# Mutations at the interface of a nanobody and a BLUF domain protein

The target was a BLUF domain-containing protein from Betaproteobacteria, a member of a family known for sensing blue light. The site comprised a helix rich in acidic residues and the loops beside it. All structures and binding effects described here were predicted by a model, and none was measured experimentally.

Target sequence: MKLTRLIYASTLAEPMSKADVEQILAASRQRNNDLGITGYLCVSPSHALQCLEGGRHSVNKLYNHIVRDSRHADVTLLRYIEAWRRLFPVWDMGFTPDLSTAAPQSARWHDESGFNPYLVESDLVENVIEALCERSERVELRA

Starting nanobody: QVQLQESGGGLVQPGGSLRLSCAASGTTVSRTLMGWYRQAPGKERELVASIGVRGRKVYAESVEGRFTISRDNVKNTLYLQMNSLKPEDTAMYYCRDFITDSWGQGTQVTVSS

Predicted starting complex, target first:
Amino acid sequence: MKLTRLIYASTLAEPMSKADVEQILAASRQRNNDLGITGYLCVSPSHALQCLEGGRHSVNKLYNHIVRDSRHADVTLLRYIEAWRRLFPVWDMGFTPDLSTAAPQSARWHDESGFNPYLVESDLVENVIEALCERSERVELRA
Amino acid sequence: QVQLQESGGGLVQPGGSLRLSCAASGTTVSRTLMGWYRQAPGKERELVASIGVRGRKVYAESVEGRFTISRDNVKNTLYLQMNSLKPEDTAMYYCRDFITDSWGQGTQVTVSS
């Protein structure tokens, strides 16, 4: 079954507390599973990077809702493609206190504030978010 | 400290094949984002292929179907199999670990009749 894969970055309006992240995890998993949406959300104090996968209508509807969320700004679409296999078979969420520590250290993806997900090339962003997922799994509850 | 050492370059005729190797130490090729870049004289380095931590492969359009990136986790080595080589593939080829932003010294590939 062909899927829509959508990856975006955004800038958090305020740093998220651990409780905020826990509430997002609880609400997101059930709702996204009911809609047939899977993906991964990587959140740091300053940025979010998220992948959404599912049916075209459901993914676009959720994305439009996410864009209106006042908890972040500058929501920027990095990749929007059709895919035959999910990168993330279930909804998953990583949390890192500093994307620069967990993220690839490529100089072309950094600015004065550290790792800048807005700079990741569209054709590499899937590999980048997979790397963040693998690197965040041990620290996401505290980080 | 991460060290990357390429080998396997050389002179080959158009249509020929080469396999490049990148021996890694200080990093584990199966647990990082790795790739191959090339730089032709007078040009910027360009990404040729990459392989993600879960094995997802990405290729430049100019090499798709001809080149294959792979890794050997036992030998901790990244490979680039280059088939159907063309003169425009002539370049210095570099191995990269994106996580540490580490580069090898490069290996020269020359395709000419």

Residues were numbered sequentially along each chain, without an antibody numbering scheme. At the start, the nanobody's CDR2 lay against the target helix around Glu126 to Glu134, while its CDR3 backbone paired with the target loop at Gln105 and Ser106. Every mutation was made in the binder, on the best design so far, called the current lead.

## 1. Position 99

Tyrosine in place of Ile99 improved predicted binding, and this variant became the current lead. Like isoleucine, tyrosine touched target Pro104 and Arg135 and paired with the Gln105 backbone. It also reached target Ala102, Ala103 and Ala131 and hydrogen-bonded to the Ala102 backbone, suggesting that the ring better filled the space between loop and helix.

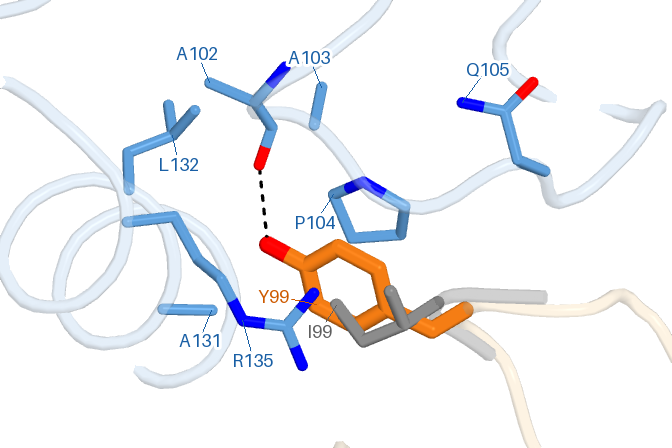
Tyrosine (orange) in place of Ile99 (gray), with target residues including Ala102, Pro104 and Arg135 in blue. Here and below, any dashes link polar atoms that lie close in one sampled model; the description keeps to bonds found in a majority of the models.

## 2. Positions 53, 98 and 99

With asparagine in place of Val53, glutamate in place of Phe98 and isoleucine in place of Tyr99, computed binding went up sharply. Asn53 hydrogen-bonded to the backbone of target Ala131, which valine had only touched. Glu98 lost phenylalanine's contact with target Leu124, but kept the backbone pairing and Trp109 contact and added a hydrogen bond to Ser106. The new polar bonds may have outweighed the loss of tyrosine's reach, although no mutation was isolated. All three were carried forward in the current lead.

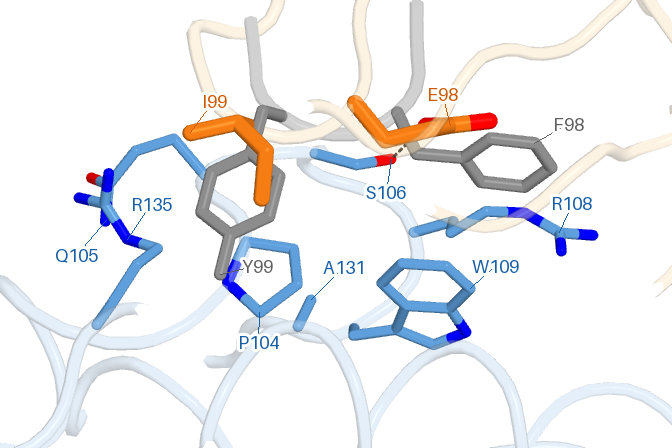
Isoleucine in place of Tyr99 and glutamate in place of Phe98, beside target Pro104, Ser106 and Trp109.

## 3. Positions 53, 99 and 101

A variant with tyrosine in place of Asn53, proline in place of Ile99 and isoleucine in place of Asp101 was far less likely to bind, by the model. It could not be placed reliably, and the current lead was kept. Proline lacks a backbone NH and may have disrupted pairing with target Gln105, but the other mutations could also have contributed.

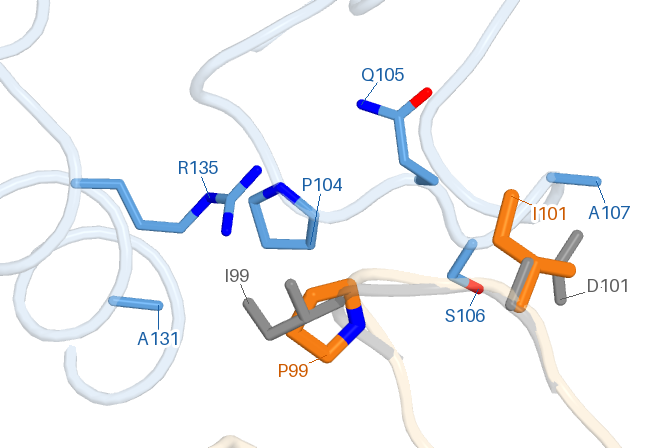
Proline in place of Ile99 and isoleucine in place of Asp101, overlaid on the earlier pose near target Pro104, Gln105 and Ser106.

## 4. Positions 54, 96 and 101

Glutamine in place of Arg54, with tyrosine in place of both Arg96 and Asp101, greatly reduced predicted binding. In the current lead, these binder residues met target Leu87 and Glu130 on one side and Gln105 and Ser106 on the other. The variant had no dependable pose, so contacts could not identify the cause.

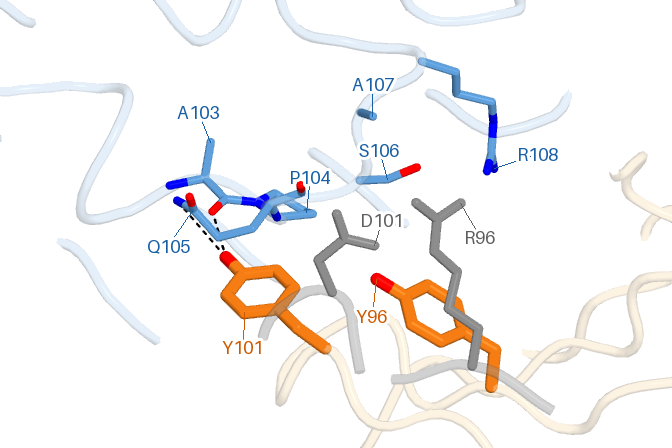
Tyrosine in place of Asp101 and Arg96, with target Gln105, Ser106 and Arg108.

## 5. Position 53

Alanine in place of Asn53 sent computed binding steeply down. Asparagine had rested against target Glu130 and bonded to the Ala131 backbone, whereas alanine only grazed Glu130 and Glu134. This single mutation suggested that asparagine's reach and hydrogen-bonding amide helped hold CDR2 on the helix.

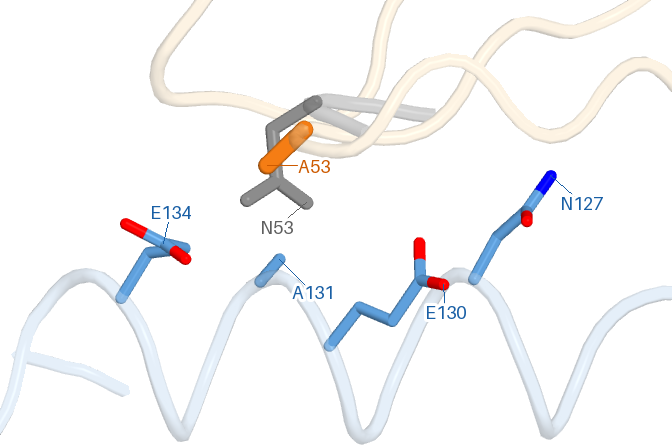
Alanine in place of Asn53, facing target Glu130, Ala131 and Glu134.

## 6. Positions 54, 96 and 99

The combination of methionine in place of Arg54, aspartate in place of Arg96 and tyrosine in place of Ile99 underperformed the current lead in silico. Met54 still touched target Glu130 but lost the bond to Leu87, and Asp96 gave up target Ser106 without finding a steady partner. Tyr99 added hydrogen bonds to the target backbone, and binder Glu98 gained a salt bridge with target Arg108. These gains apparently did not compensate for removing the arginines.

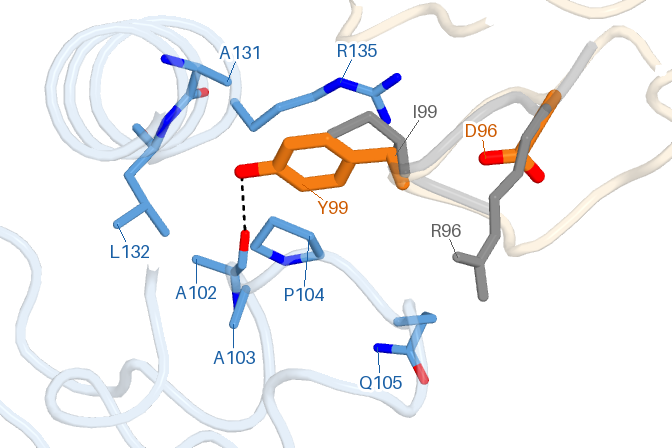
Tyrosine in place of Ile99 and aspartate in place of Arg96, with target Ala102, Ala131 and Leu132.

## 7. Positions 54, 58 and 96

With alanine in place of Arg54, isoleucine in place of Val58 and glutamine in place of Arg96, predicted binding was much reduced. Ala54 and Gln96 lost the hydrogen bonds to target Leu87 and Ser106, respectively, and scarcely reached the surface. Ile58 kept contact with target Asp123 but not Leu124. Binder Glu98 again formed a salt bridge with target Arg108, which seemed insufficient to offset the combined losses.

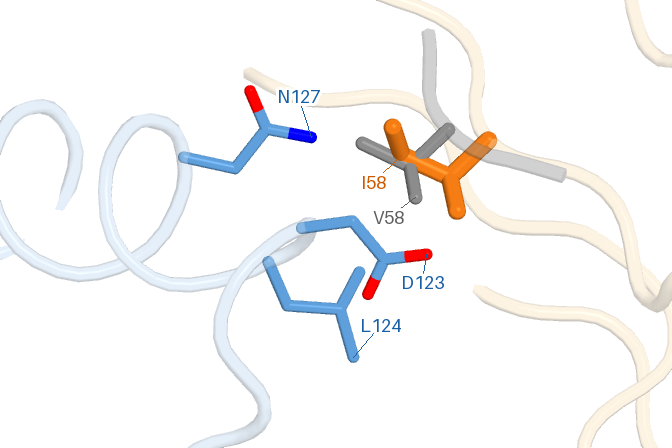
Isoleucine in place of Val58, near target Asp123, Leu124 and Asn127.

## 8. Positions 51, 53 and 54

Aspartate in place of both Ile51 and Asn53, with leucine in place of Arg54, made the nanobody far less likely to bind, by the model. No reliable arrangement of the complex emerged. Binder Asn53 and Arg54 had both lain against target Glu130, so making CDR2 more negative plausibly caused repulsion from the acidic helix.

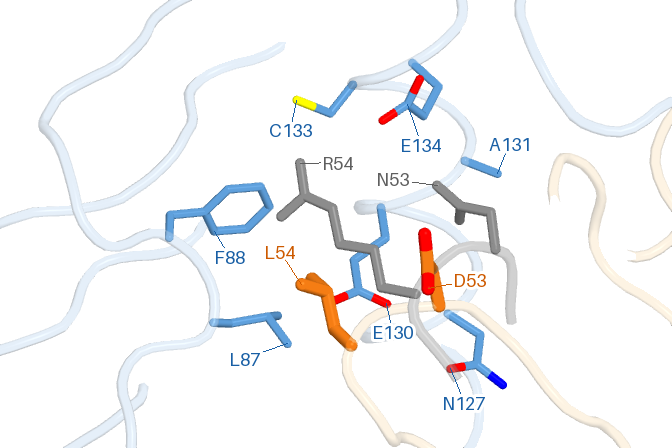
Aspartate in place of Asn53 and leucine in place of Arg54, overlaid on the earlier pose near target Leu87, Glu130 and Glu134.

## 9. Positions 53, 98 and 99

Given valine in place of Asn53, leucine in place of Glu98 and methionine in place of Ile99, the nanobody underperformed by a wide margin in silico. Val53 still touched target Glu130, Leu98 met Trp109, and Met99 lay against Pro104, Ala131 and Arg135. However, the hydrogen bonds from these positions to target Ala131, Gln105 and Ser106 were gone, suggesting that nonpolar contact alone was a poor substitute.

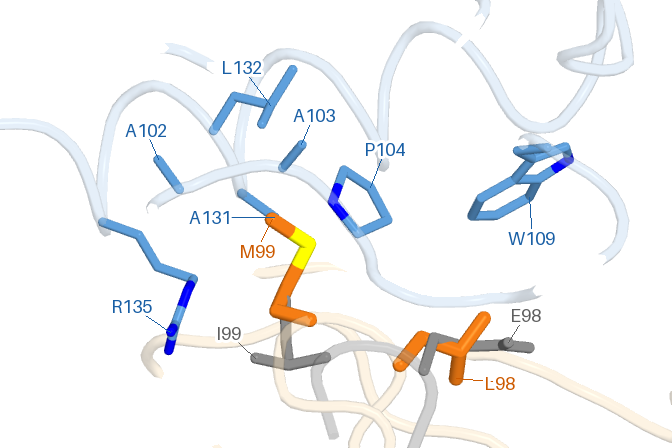
Methionine in place of Ile99 and leucine in place of Glu98, with target Pro104, Trp109 and Arg135.

## 10. Positions 53, 54 and 98

Glycine in place of Asn53, proline in place of Arg54 and glutamine in place of Glu98 lowered computed binding greatly. The original residues had bonded to target Ala131, Leu87 and Ser106, respectively. Adjacent glycine and proline might have reshaped CDR2, but the variant's placement was too uncertain to tell.

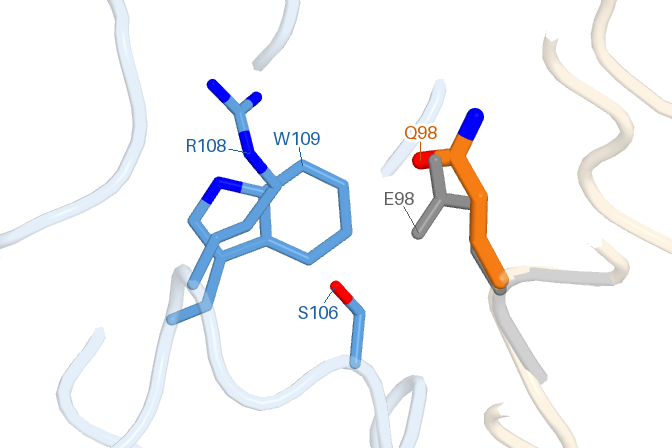
Glutamine in place of Glu98, overlaid on the earlier pose beside target Ser106, Arg108 and Trp109.

## 11. Positions 52, 54 and 101

For glutamine in place of Gly52, methionine in place of Arg54 and histidine in place of Asp101, predicted binding was strongly reduced. The model found no convincing pose. Gly52 had just brushed target Asn127, where a larger residue might crowd the helix, and methionine lacked the group with which arginine could bond to target Leu87. The individual effects remained unresolved.

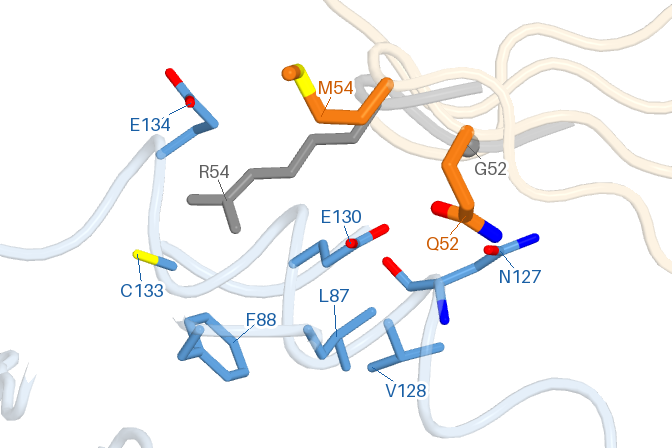
Methionine in place of Arg54 and glutamine in place of Gly52, overlaid on the earlier pose near target Leu87, Asn127 and Glu130.

## 12. Position 101

Threonine in place of Asp101 left the nanobody less likely to bind, by the model. Aspartate had touched target Gln105 and Ser106, while threonine met Ala107. Binder Arg96 lost its hydrogen bond to target Ser106, and binder Glu98 its backbone bond to target Gln105. Poorer seating of CDR3 probably outweighed the contacts gained along the helix.

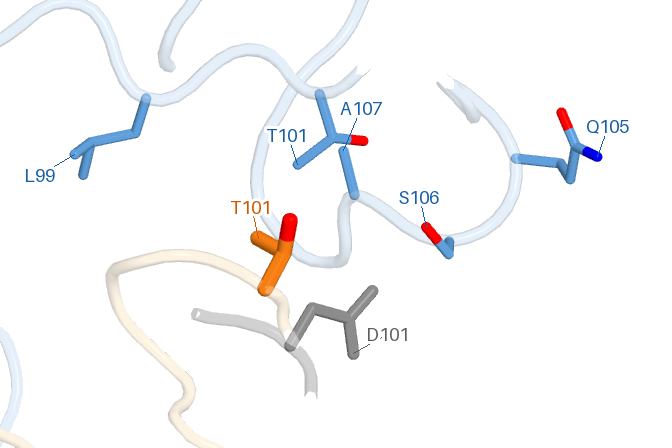
Threonine in place of Asp101, beside target Gln105, Ser106 and Ala107.

## 13. Position 33

With asparagine in place of Leu33 in CDR1, computed binding went down sharply. Leucine had contacted both target Trp109 in the loop and Asn127 in the helix, and the variant could not be positioned with confidence. Because the side chains are similar in size, the result pointed to a need for nonpolar character here.

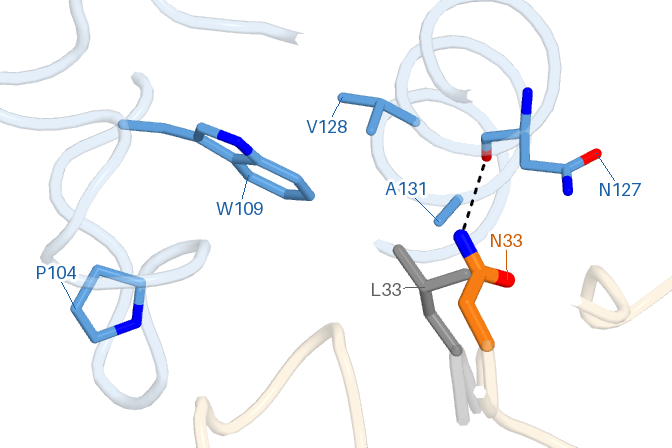
Asparagine in place of Leu33, with target Trp109, Asn127 and Val128.

## 14. Position 101

Glutamine in place of Asp101 reduced predicted binding. The longer side chain left target Gln105 and Ser106 for target Thr101, Ala107 and His110, hydrogen-bonding to the histidine. Binder Arg56 gained a salt bridge with target Glu130, but binder Glu98 lost its backbone pairing with the loop. As with threonine, disturbed pairing appeared to cost more than the new contacts supplied.

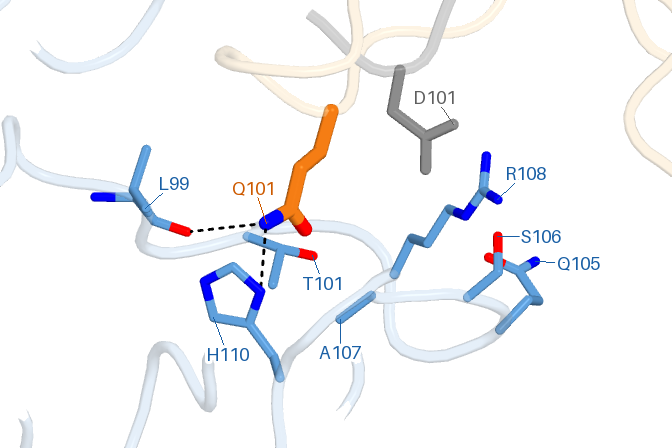
Glutamine in place of Asp101, near target Ser106, Ala107 and His110.

## 15. Positions 51, 54 and 101

A variant carrying glycine in place of Ile51, tyrosine in place of Arg54 and methionine in place of Asp101 underperformed severely in silico. Ile51 had hardly touched the target, whereas Arg54 had bonded to target Leu87 and Asp101 had rested on Gln105 and Ser106. Without a trustworthy pose, the loss could not be traced to particular contacts.

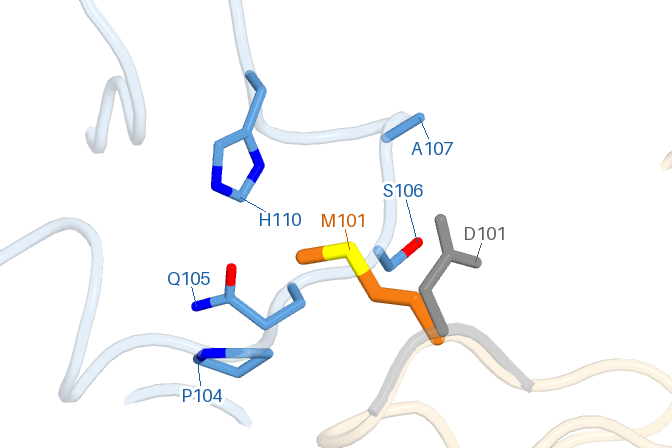
Methionine in place of Asp101, overlaid on the earlier pose near target Gln105, Ser106 and His110.

## 16. Position 56

Serine in place of Arg56 brought computed binding down. Serine hydrogen-bonded to target Asn127 and Glu130, and neighbouring CDR2 residues gained contacts. However, arginine's salt bridge with target Glu126 disappeared, and CDR3 sat less closely against target Ser106. The charge pair may have been worth more than the added neutral bonds.

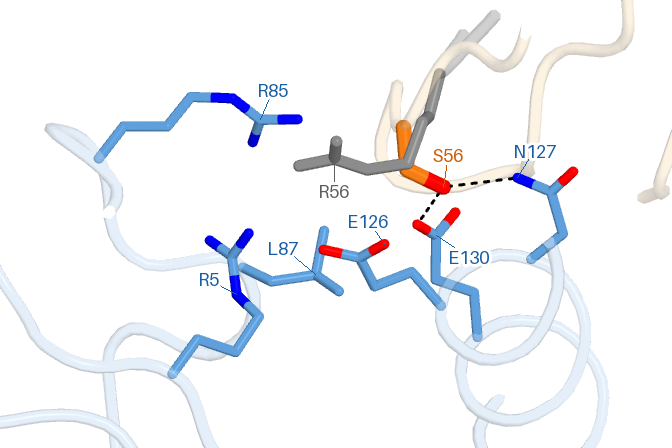
Serine in place of Arg56, with target Glu126, Asn127 and Glu130.

## The resulting design and the target's preferences

Variant 2 was the best design overall. It differed from the start by asparagine in place of Val53 and glutamate in place of Phe98. Its predicted binding was greatly improved, with moderate confidence in the modelled interface.

Final nanobody: QVQLQESGGGLVQPGGSLRLSCAASGTTVSRTLMGWYRQAPGKERELVASIGNRGRKVYAESVEGRFTISRDNVKNTLYLQMNSLKPEDTAMYYCRDEITDSWGQGTQVTVSS

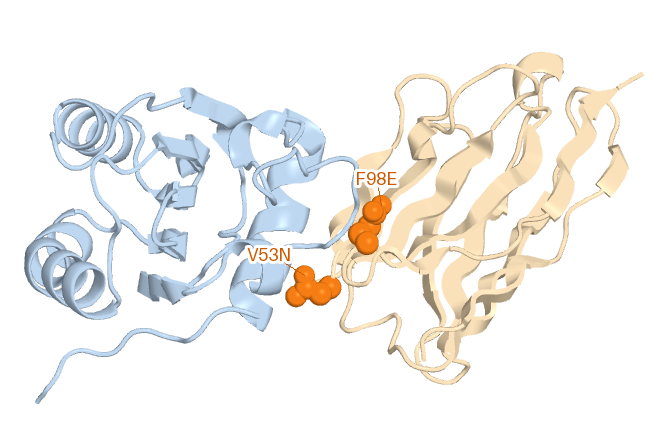
The final complex, with the target in pale blue, the binder in pale orange and the side chains that differ from the start as orange spheres.

Along the target helix, the predictions favored a polar, positively charged CDR2: Asn53 bonding to the backbone of target Ala131, Arg54 reaching target Leu87 and Glu130, and Arg56 pairing with target Glu126. Nonpolar support came from binder Leu33 against target Trp109, and from binder Leu47 and Val58 against target Leu124.

Along the target loop, they favored backbone pairing of binder positions 98 and 99 with Gln105 and Ser106, with glutamate at 98 and with binder Arg96 and Asp101 on either side. Position 99 accepted isoleucine or tyrosine; tyrosine did better in the starting background but was never tried alone in the final one. Support for Arg54, Val58, Arg96 and Glu98 came only from contacts and combined mutations, and Leu47 was never varied.

The predictions argued against shrinking binder position 53, making 33 polar, removing positive charge from CDR2, or gaining side-chain contacts at the expense of the CDR3 backbone pairing.